Biochemist: This site on a bacterial DUF1318 domain-containing protein is largely helical, with hydrophobic side chains among charged and polar ones. How does a nanobody cover the former while making up for the water it strips from the latter?

The target: MNRKGYLFWIMAALLATSFLFSTPVFAGDIKARMKSRLPKIVQLKAKGVIGETNDGFLAFVGAQKAEQDLVAAENEDRKKVYQAIAKQQGTSAKVVGQRRALQIAEKAQPGEWLQDAGGKWYRK

The starting nanobody: QLQLVESGGGLVQAGGSLRLSCTASGSTFHMGWFRQGPGKEREFVAYIKVSTGGTYYADSVKGRFTISRDNAKNTLYLQMNSLKSEDTAVYYCAAETGVDSLTAVWGKGTRVTVSS

Modelled complex:
């Protein structure tokens, strides 16, 4: 991957972590875990192993299930973040996740797997 | 403080139409409509990207609802055609106010009742 490719993926990774700055007091541990997983998540997305669901989670797109524990751990932390924001804003974790999914889709790199509103996978 | 005020809700018969409006008191980024039906959680309806004008719809409303924005009036619209009883809900406008995409401002909602 050339220098332009690295910068492109680094920008995508930074965008993926932007919501961590608004999380509650326990966010320090969650923020650190999410940051540590980010390089692997970027690689898995670039390889087409995982994509982003329309409700704000990672999912495997095909038969390859590389890094299952990492993906599960990320989704558990995302759920906690969505629940905290939902409580703070008087809404539901599902709505927070759905809003986040729309933002992720807007900022996603070309070729990343996403879901439309009906749950159908497509490449950006 | 940014405020969102929805209007245009009411009682309408199945097959009818309504247009919802949401006026913002200040600058917004991306805006959307969500709804909450009786006994249900709030759900996504439609979203518009301010930067490109791109639109996204929930499958249940695709082809029947149209989201649009009038930048001069700072107003978001939802044209709802071919209404069904399952469209009965309180409709909420939401707007993003900054780079922290987890923070949104919500209106108080406008009620839509579709009678069969």
């Amino acid at each position: 991957m050339n220098r332009k490719g690295y910068l492109f993926w680094i920008m995508a990774a930074l965008l993926a972590t932007s919501f961590l700055f608004s999380t509650p007091v326990f966010a320090g541990d969650i923020k650190a875990r999410m940051k540590s997983r980010l390089p692997k998540i970027v690689q898995l997305k670039a390889k087409g192993v995982i994509g982003e669901t329309n409700d704000g989670f990672l999912a495997f797109v095909g038969a390859q299930k590389a890094e299952q524990d990492l993906v599960a751990a990320e989704n558990e932390d995302r759920k906690k973040v969505y629940q905290a924001i939902a409580k703070q804003q008087g809404t539901s974790a599902k709505v927070v996740g759905q809003r986040r999914a729309l933002q992720i889709a807007e900022k996603a790199q070309p070729g990343e797997w996403l879901q439309d509103a009906g749950g159908k996978w497509y490449r950006k | 403080q940014l405020q969102l005020v929805e209007s245009g809700g009411g009682l309408v018969q199945a097959g009818g139409s309504l247009r919802l409006s949401c006026t913002a008191s200040g600058s917004t980024f991306h805006m959307g409509w969500f709804r909450q039906g009786p006994g249900k959680e709030r759900e996504f309806v439609a979203y518009i990207k301010v930067s490109t004008g791109g639109t996204y719809y929930a499958d249940s409303v695709k082809g029947r609802f149209t989201i649009s924005r009038d930048n001069a009036k700072n107003t978001l619209y939802l044209q709802m055609n071919s209404l069904k009883s399952e469209d009965t809900a309180v409709y909420y406008c939401a707007a993003e106010t900054g780079v922290d995409s987890l923070t949104a401002v919500w209106g108080k909602g406008t009620r839509v009742t579709v009678s069969s």

Structural biologist: We can compare each candidate with the baseline, the best design so far. All structures and outcomes here are computed, not measured, and real binding may differ. Numbering runs sequentially along each chain, with no antibody scheme.

Biochemist: What does the binder mutation E to N at position 96 do?

Structural biologist: Computed binding goes down. E96 lies against target Q103 and hydrogen-bonds to it, whereas the mutant cannot be placed reliably. Asparagine may lack the reach or charge this spot needs.

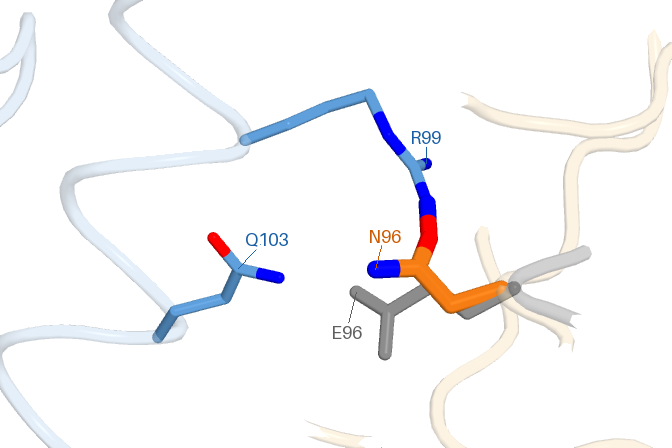
E to N at position 96, with the old side chain gray, the new one orange, and target R99 and Q103 blue. Throughout, dashed lines are the polar contacts of just the one model drawn; only those that persist from model to model count as bonds in the text.

Biochemist: And Y to I at position 47?

Structural biologist: That is computed to be unfavorable. The tyrosine rests on target L102; with isoleucine, no dependable complex emerges. A broad ring probably covers that leucine better.

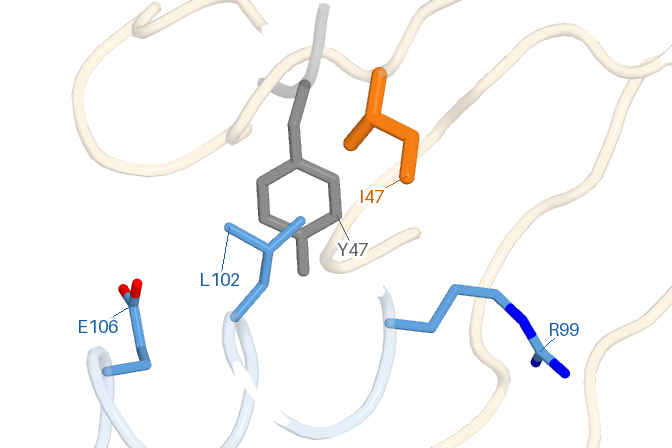
Y to I at position 47, with target R99, L102 and E106.

Biochemist: How about H to R at position 30?

Structural biologist: Computed binding goes up, making this the baseline. Histidine's hydrogen bond to target E106 becomes a salt bridge, and arginine also lies along target Q103, so charge and length plausibly help. Elsewhere, binder W106 picks up target T91, while binder S101 loses a backbone hydrogen bond to target R99.

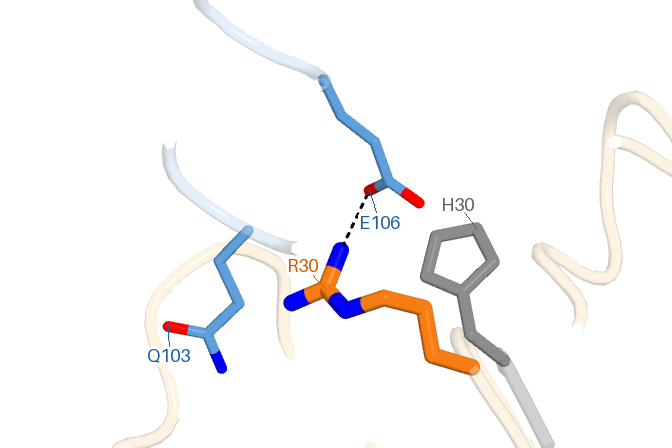
H to R at position 30, with target Q103 and E106.

Biochemist: What about G to R at position 54?

Structural biologist: Computed binding is essentially unchanged. Neither residue keeps a consistent contact with the target here, and the baseline retains glycine.

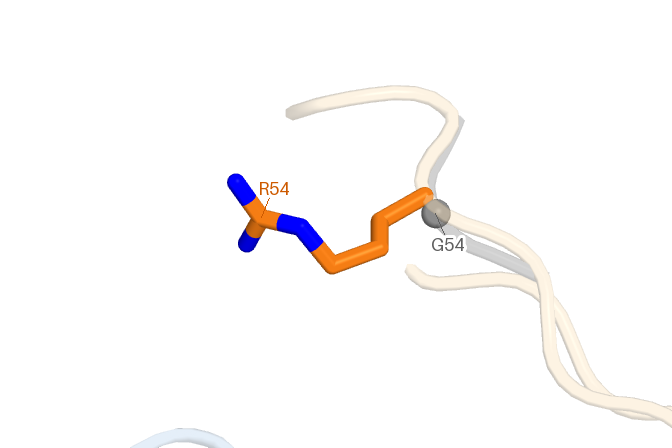
G to R at position 54, with no target residue near enough to draw.

Biochemist: Suppose we pair Y to Q at position 56 with E to Y at position 96?

Structural biologist: That candidate is expected to be a much weaker binder. In the baseline, Y56 covers target L102, while E96 forms a salt bridge with target R99 and a hydrogen bond with Q103. The mutant has no trustworthy placement, and the blame cannot be divided.

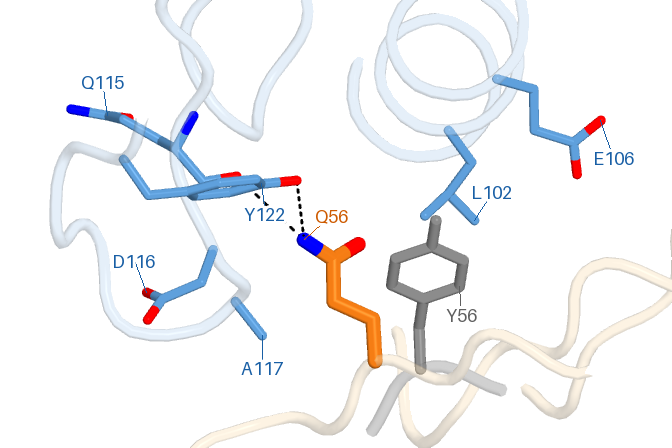
Y to Q at position 56, with target residues including L102, E106 and Y122.

Biochemist: And Y to G at position 56 with A to N at position 104?

Structural biologist: Computed binding goes down sharply. Glycine removes the ring that meets target L102. Binder A104 sits against target R99, its backbone hydrogen-bonded to target Q89, so asparagine might crowd that spot. The new geometry is uncertain, and either mutation could be responsible.

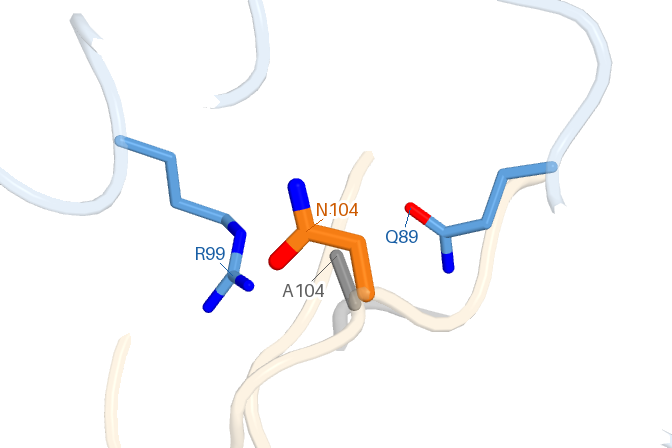
A to N at position 104, with target Q89 and R99.

Biochemist: What happens with V to P at position 99?

Structural biologist: It is computed to be favorable and joins the baseline. Valine grazes target Q103 and K107, proline grazes only Q103, and binder L102 loses contact with target R100. These contacts don't explain the gain; perhaps proline stiffens the loop in a useful shape.

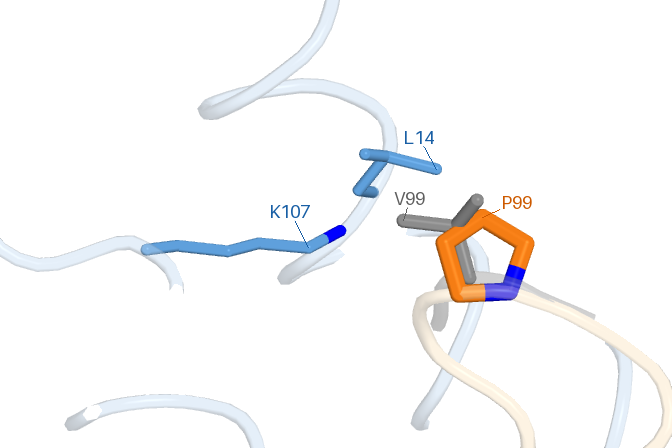
V to P at position 99, with the old binder laid onto the new pose and target L14 and K107 drawn.

Biochemist: How does D to I at position 100 fare?

Structural biologist: It is expected to be a weaker binder. Aspartate forms salt bridges with target R100 and K107, which isoleucine merely brushes. The cause could be the lost charge or a bulky, branched hydrophobe in polar surroundings.

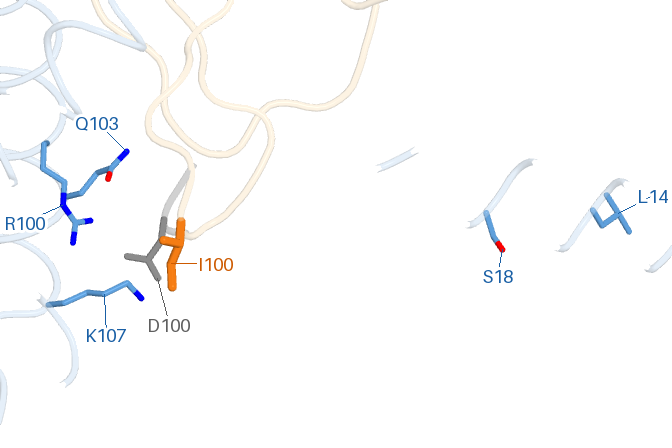
D to I at position 100, with target residues including R100, Q103 and K107.

Biochemist: What of P to W at position 99 plus L to T at position 102?

Structural biologist: The pair is computed to be highly unfavorable. Binder P99 only skims target Q103, while binder L102 leans on target I85 and makes a backbone hydrogen bond to R99. The mutant finds no convincing arrangement. Altered loop shape and reduced hydrophobic surface are both possible reasons.

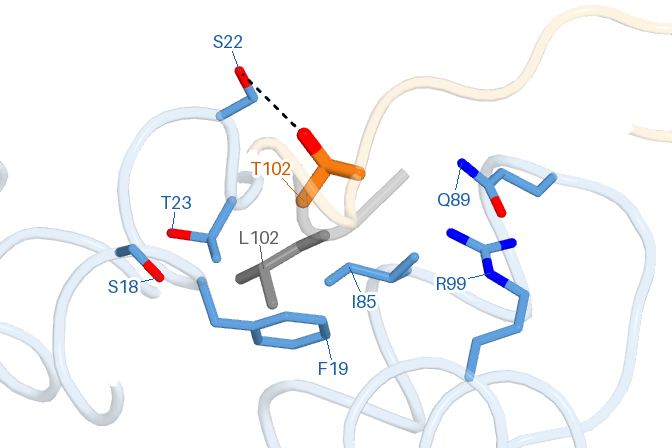
L to T at binder position 102, with target residues including F19, I85 and R99.

Biochemist: And L to F at position 102 alone?

Structural biologist: Computed binding goes down. Phenylalanine keeps the contact with target I85 and the backbone bond to R99, and adds target V81 and R100. Touching more residues doesn't guarantee improvement; the rigid ring may fit less comfortably.

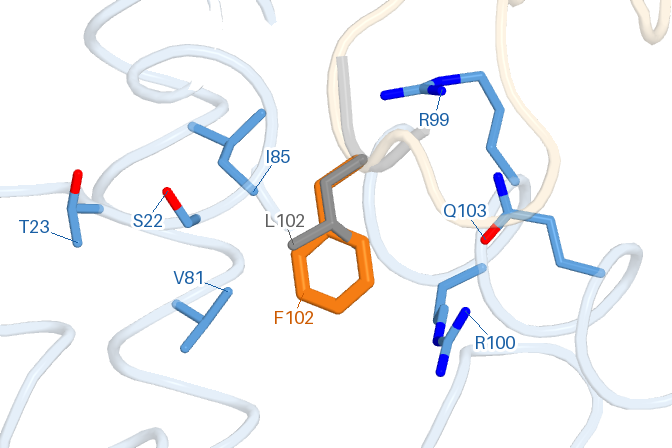
L to F at binder position 102, with target residues including V81, I85, R99 and R100.

Biochemist: Take R to N at position 30 with S to A at position 101.

Structural biologist: This is expected to be a far weaker binder. N30 hydrogen-bonds to target E106 but gives up arginine's salt bridge and its contact with target Q103. A101 keeps serine's backbone bond to Q103 and adds one to target R99. Binder L102 regains target R100, but binder E96 loses its hydrogen bond to Q103. The losses apparently dominate, though neither mutation is isolated.

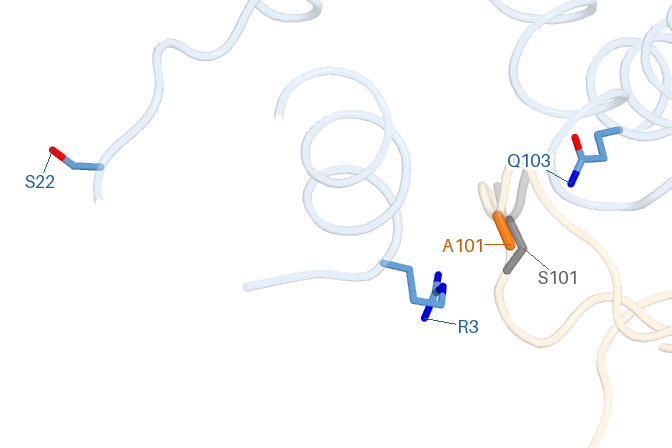
S to A at position 101, with target R3, S22 and Q103.

Biochemist: What about R to F at position 30 with G to R at position 54?

Structural biologist: Computed binding goes up, and both enter the baseline. F30 lies against target Q103 and E106, without the former salt bridge. Where glycine had no stable contact, R54 now meets E106 and supplies that bridge, and binder Y56 gains a hydrogen bond to E106. Since R54 made no difference alongside R30, the mutations may cooperate, one providing surface and the other charge.

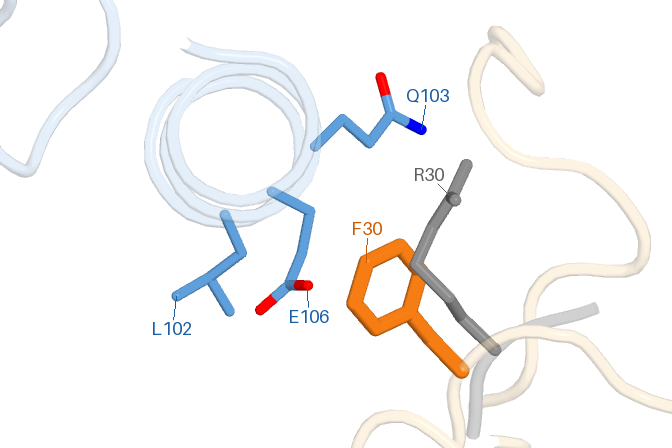
R to F at position 30, with target L102, Q103 and E106.

Biochemist: And D to A at position 100?

Structural biologist: That is computed to be about neutral, so aspartate stays. Its salt bridges to target R100 and K107 give way to glancing contacts with R100 and Q103. The bridges thus look dispensable, suggesting that isoleucine's problem is bulk or shape, although the baselines differ.

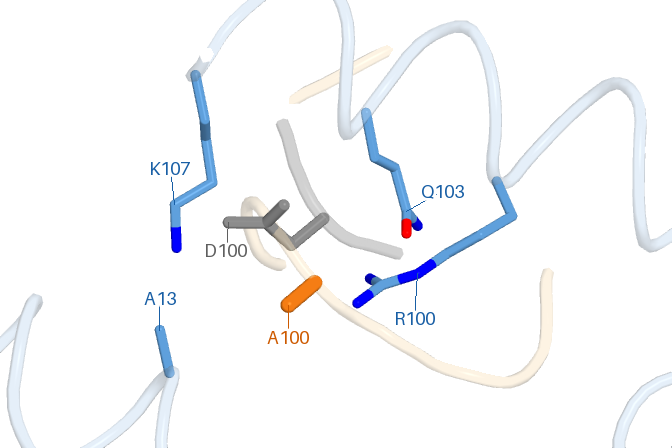
D to A at position 100, with target A13, R100, Q103 and K107.

Biochemist: How about S to T at position 101 with A to L at position 104?

Structural biologist: Computed binding goes down steeply. Binder S101 and A104 make backbone hydrogen bonds to target Q103 and Q89 respectively, with A104 also against R99. Larger side chains might obstruct that close approach, but the mutant's placement is unreliable and the effects are inseparable.

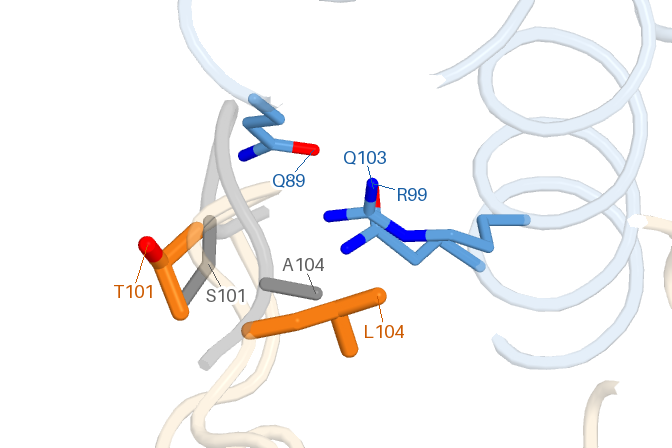
S to T at position 101 and A to L at position 104, with target Q89, R99 and Q103.

Biochemist: What does R to Y at position 54 do?

Structural biologist: It is computed to be strongly unfavorable. Arginine's salt bridge to target E106 disappears, tyrosine finds no lasting contact, and binder Y56 loses its hydrogen bond to E106. With phenylalanine at binder position 30, a positive charge here seems important.

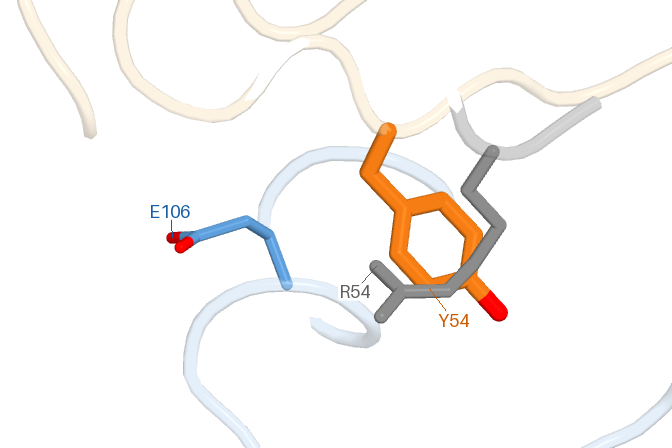
R to Y at position 54, with target E106.

Biochemist: And L to M at position 102?

Structural biologist: Computed binding holds roughly level, and leucine stays. In this baseline leucine contacts target F19; methionine meets target I85 instead, keeping the backbone bond to R99. A flexible hydrophobe of similar size appears acceptable.

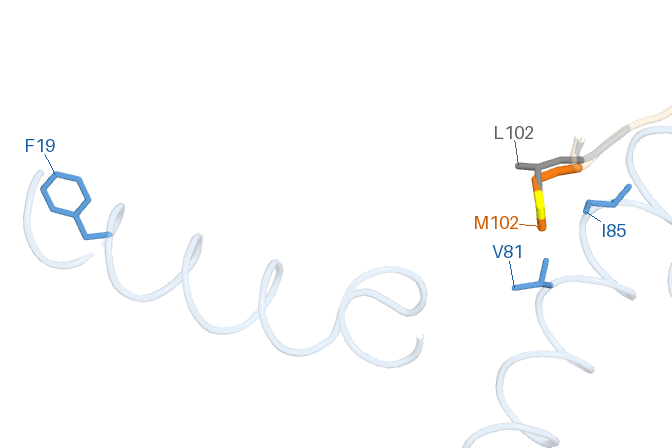
L to M at binder position 102, with target F19, V81 and I85.

Biochemist: Which design comes out best overall?

Structural biologist: The one carrying H to F at position 30, G to R at position 54 and V to P at position 99. It is expected to be a much stronger binder than the start, with moderate confidence in its modelled interface.

Its sequence: QLQLVESGGGLVQAGGSLRLSCTASGSTFFMGWFRQGPGKEREFVAYIKVSTGRTYYADSVKGRFTISRDNAKNTLYLQMNSLKSEDTAVYYCAAETGPDSLTAVWGKGTRVTVSS

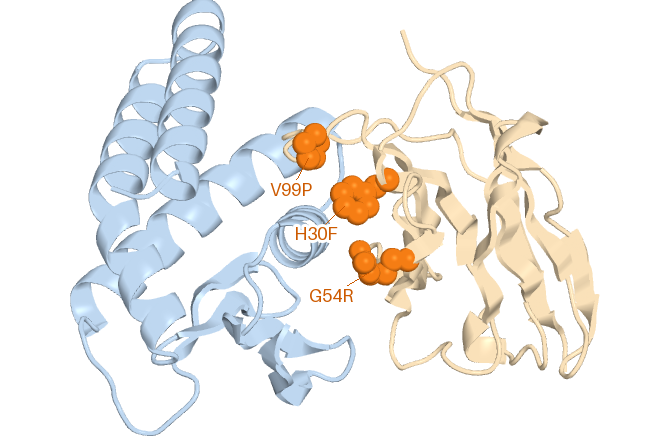
The whole final complex, with the target pale blue, the binder pale orange and side chains that differ from the start as orange spheres.

Biochemist: So what does this target want from a binder?

Structural biologist: The predictions favor aromatic cover for its hydrophobic patches: binder F34 and W106 over target V95, and binder F44, Y47 and Y56 over target L102. Of these, only Y47 is varied alone. They also favor matched charges, with binder E96 facing target R99 and Q103, and an arginine reaching target E106, best from position 54 alongside F30.

In the binder's long loop, they favor proline at 99, leucine or methionine at 102 and, tentatively, small residues at 101 and 104, where the backbone makes hydrogen bonds. Position 100 accepts aspartate or alanine. They argue against isoleucine at 47 or 100, asparagine at 96, phenylalanine at 102, and leaving target E106 without an arginine partner.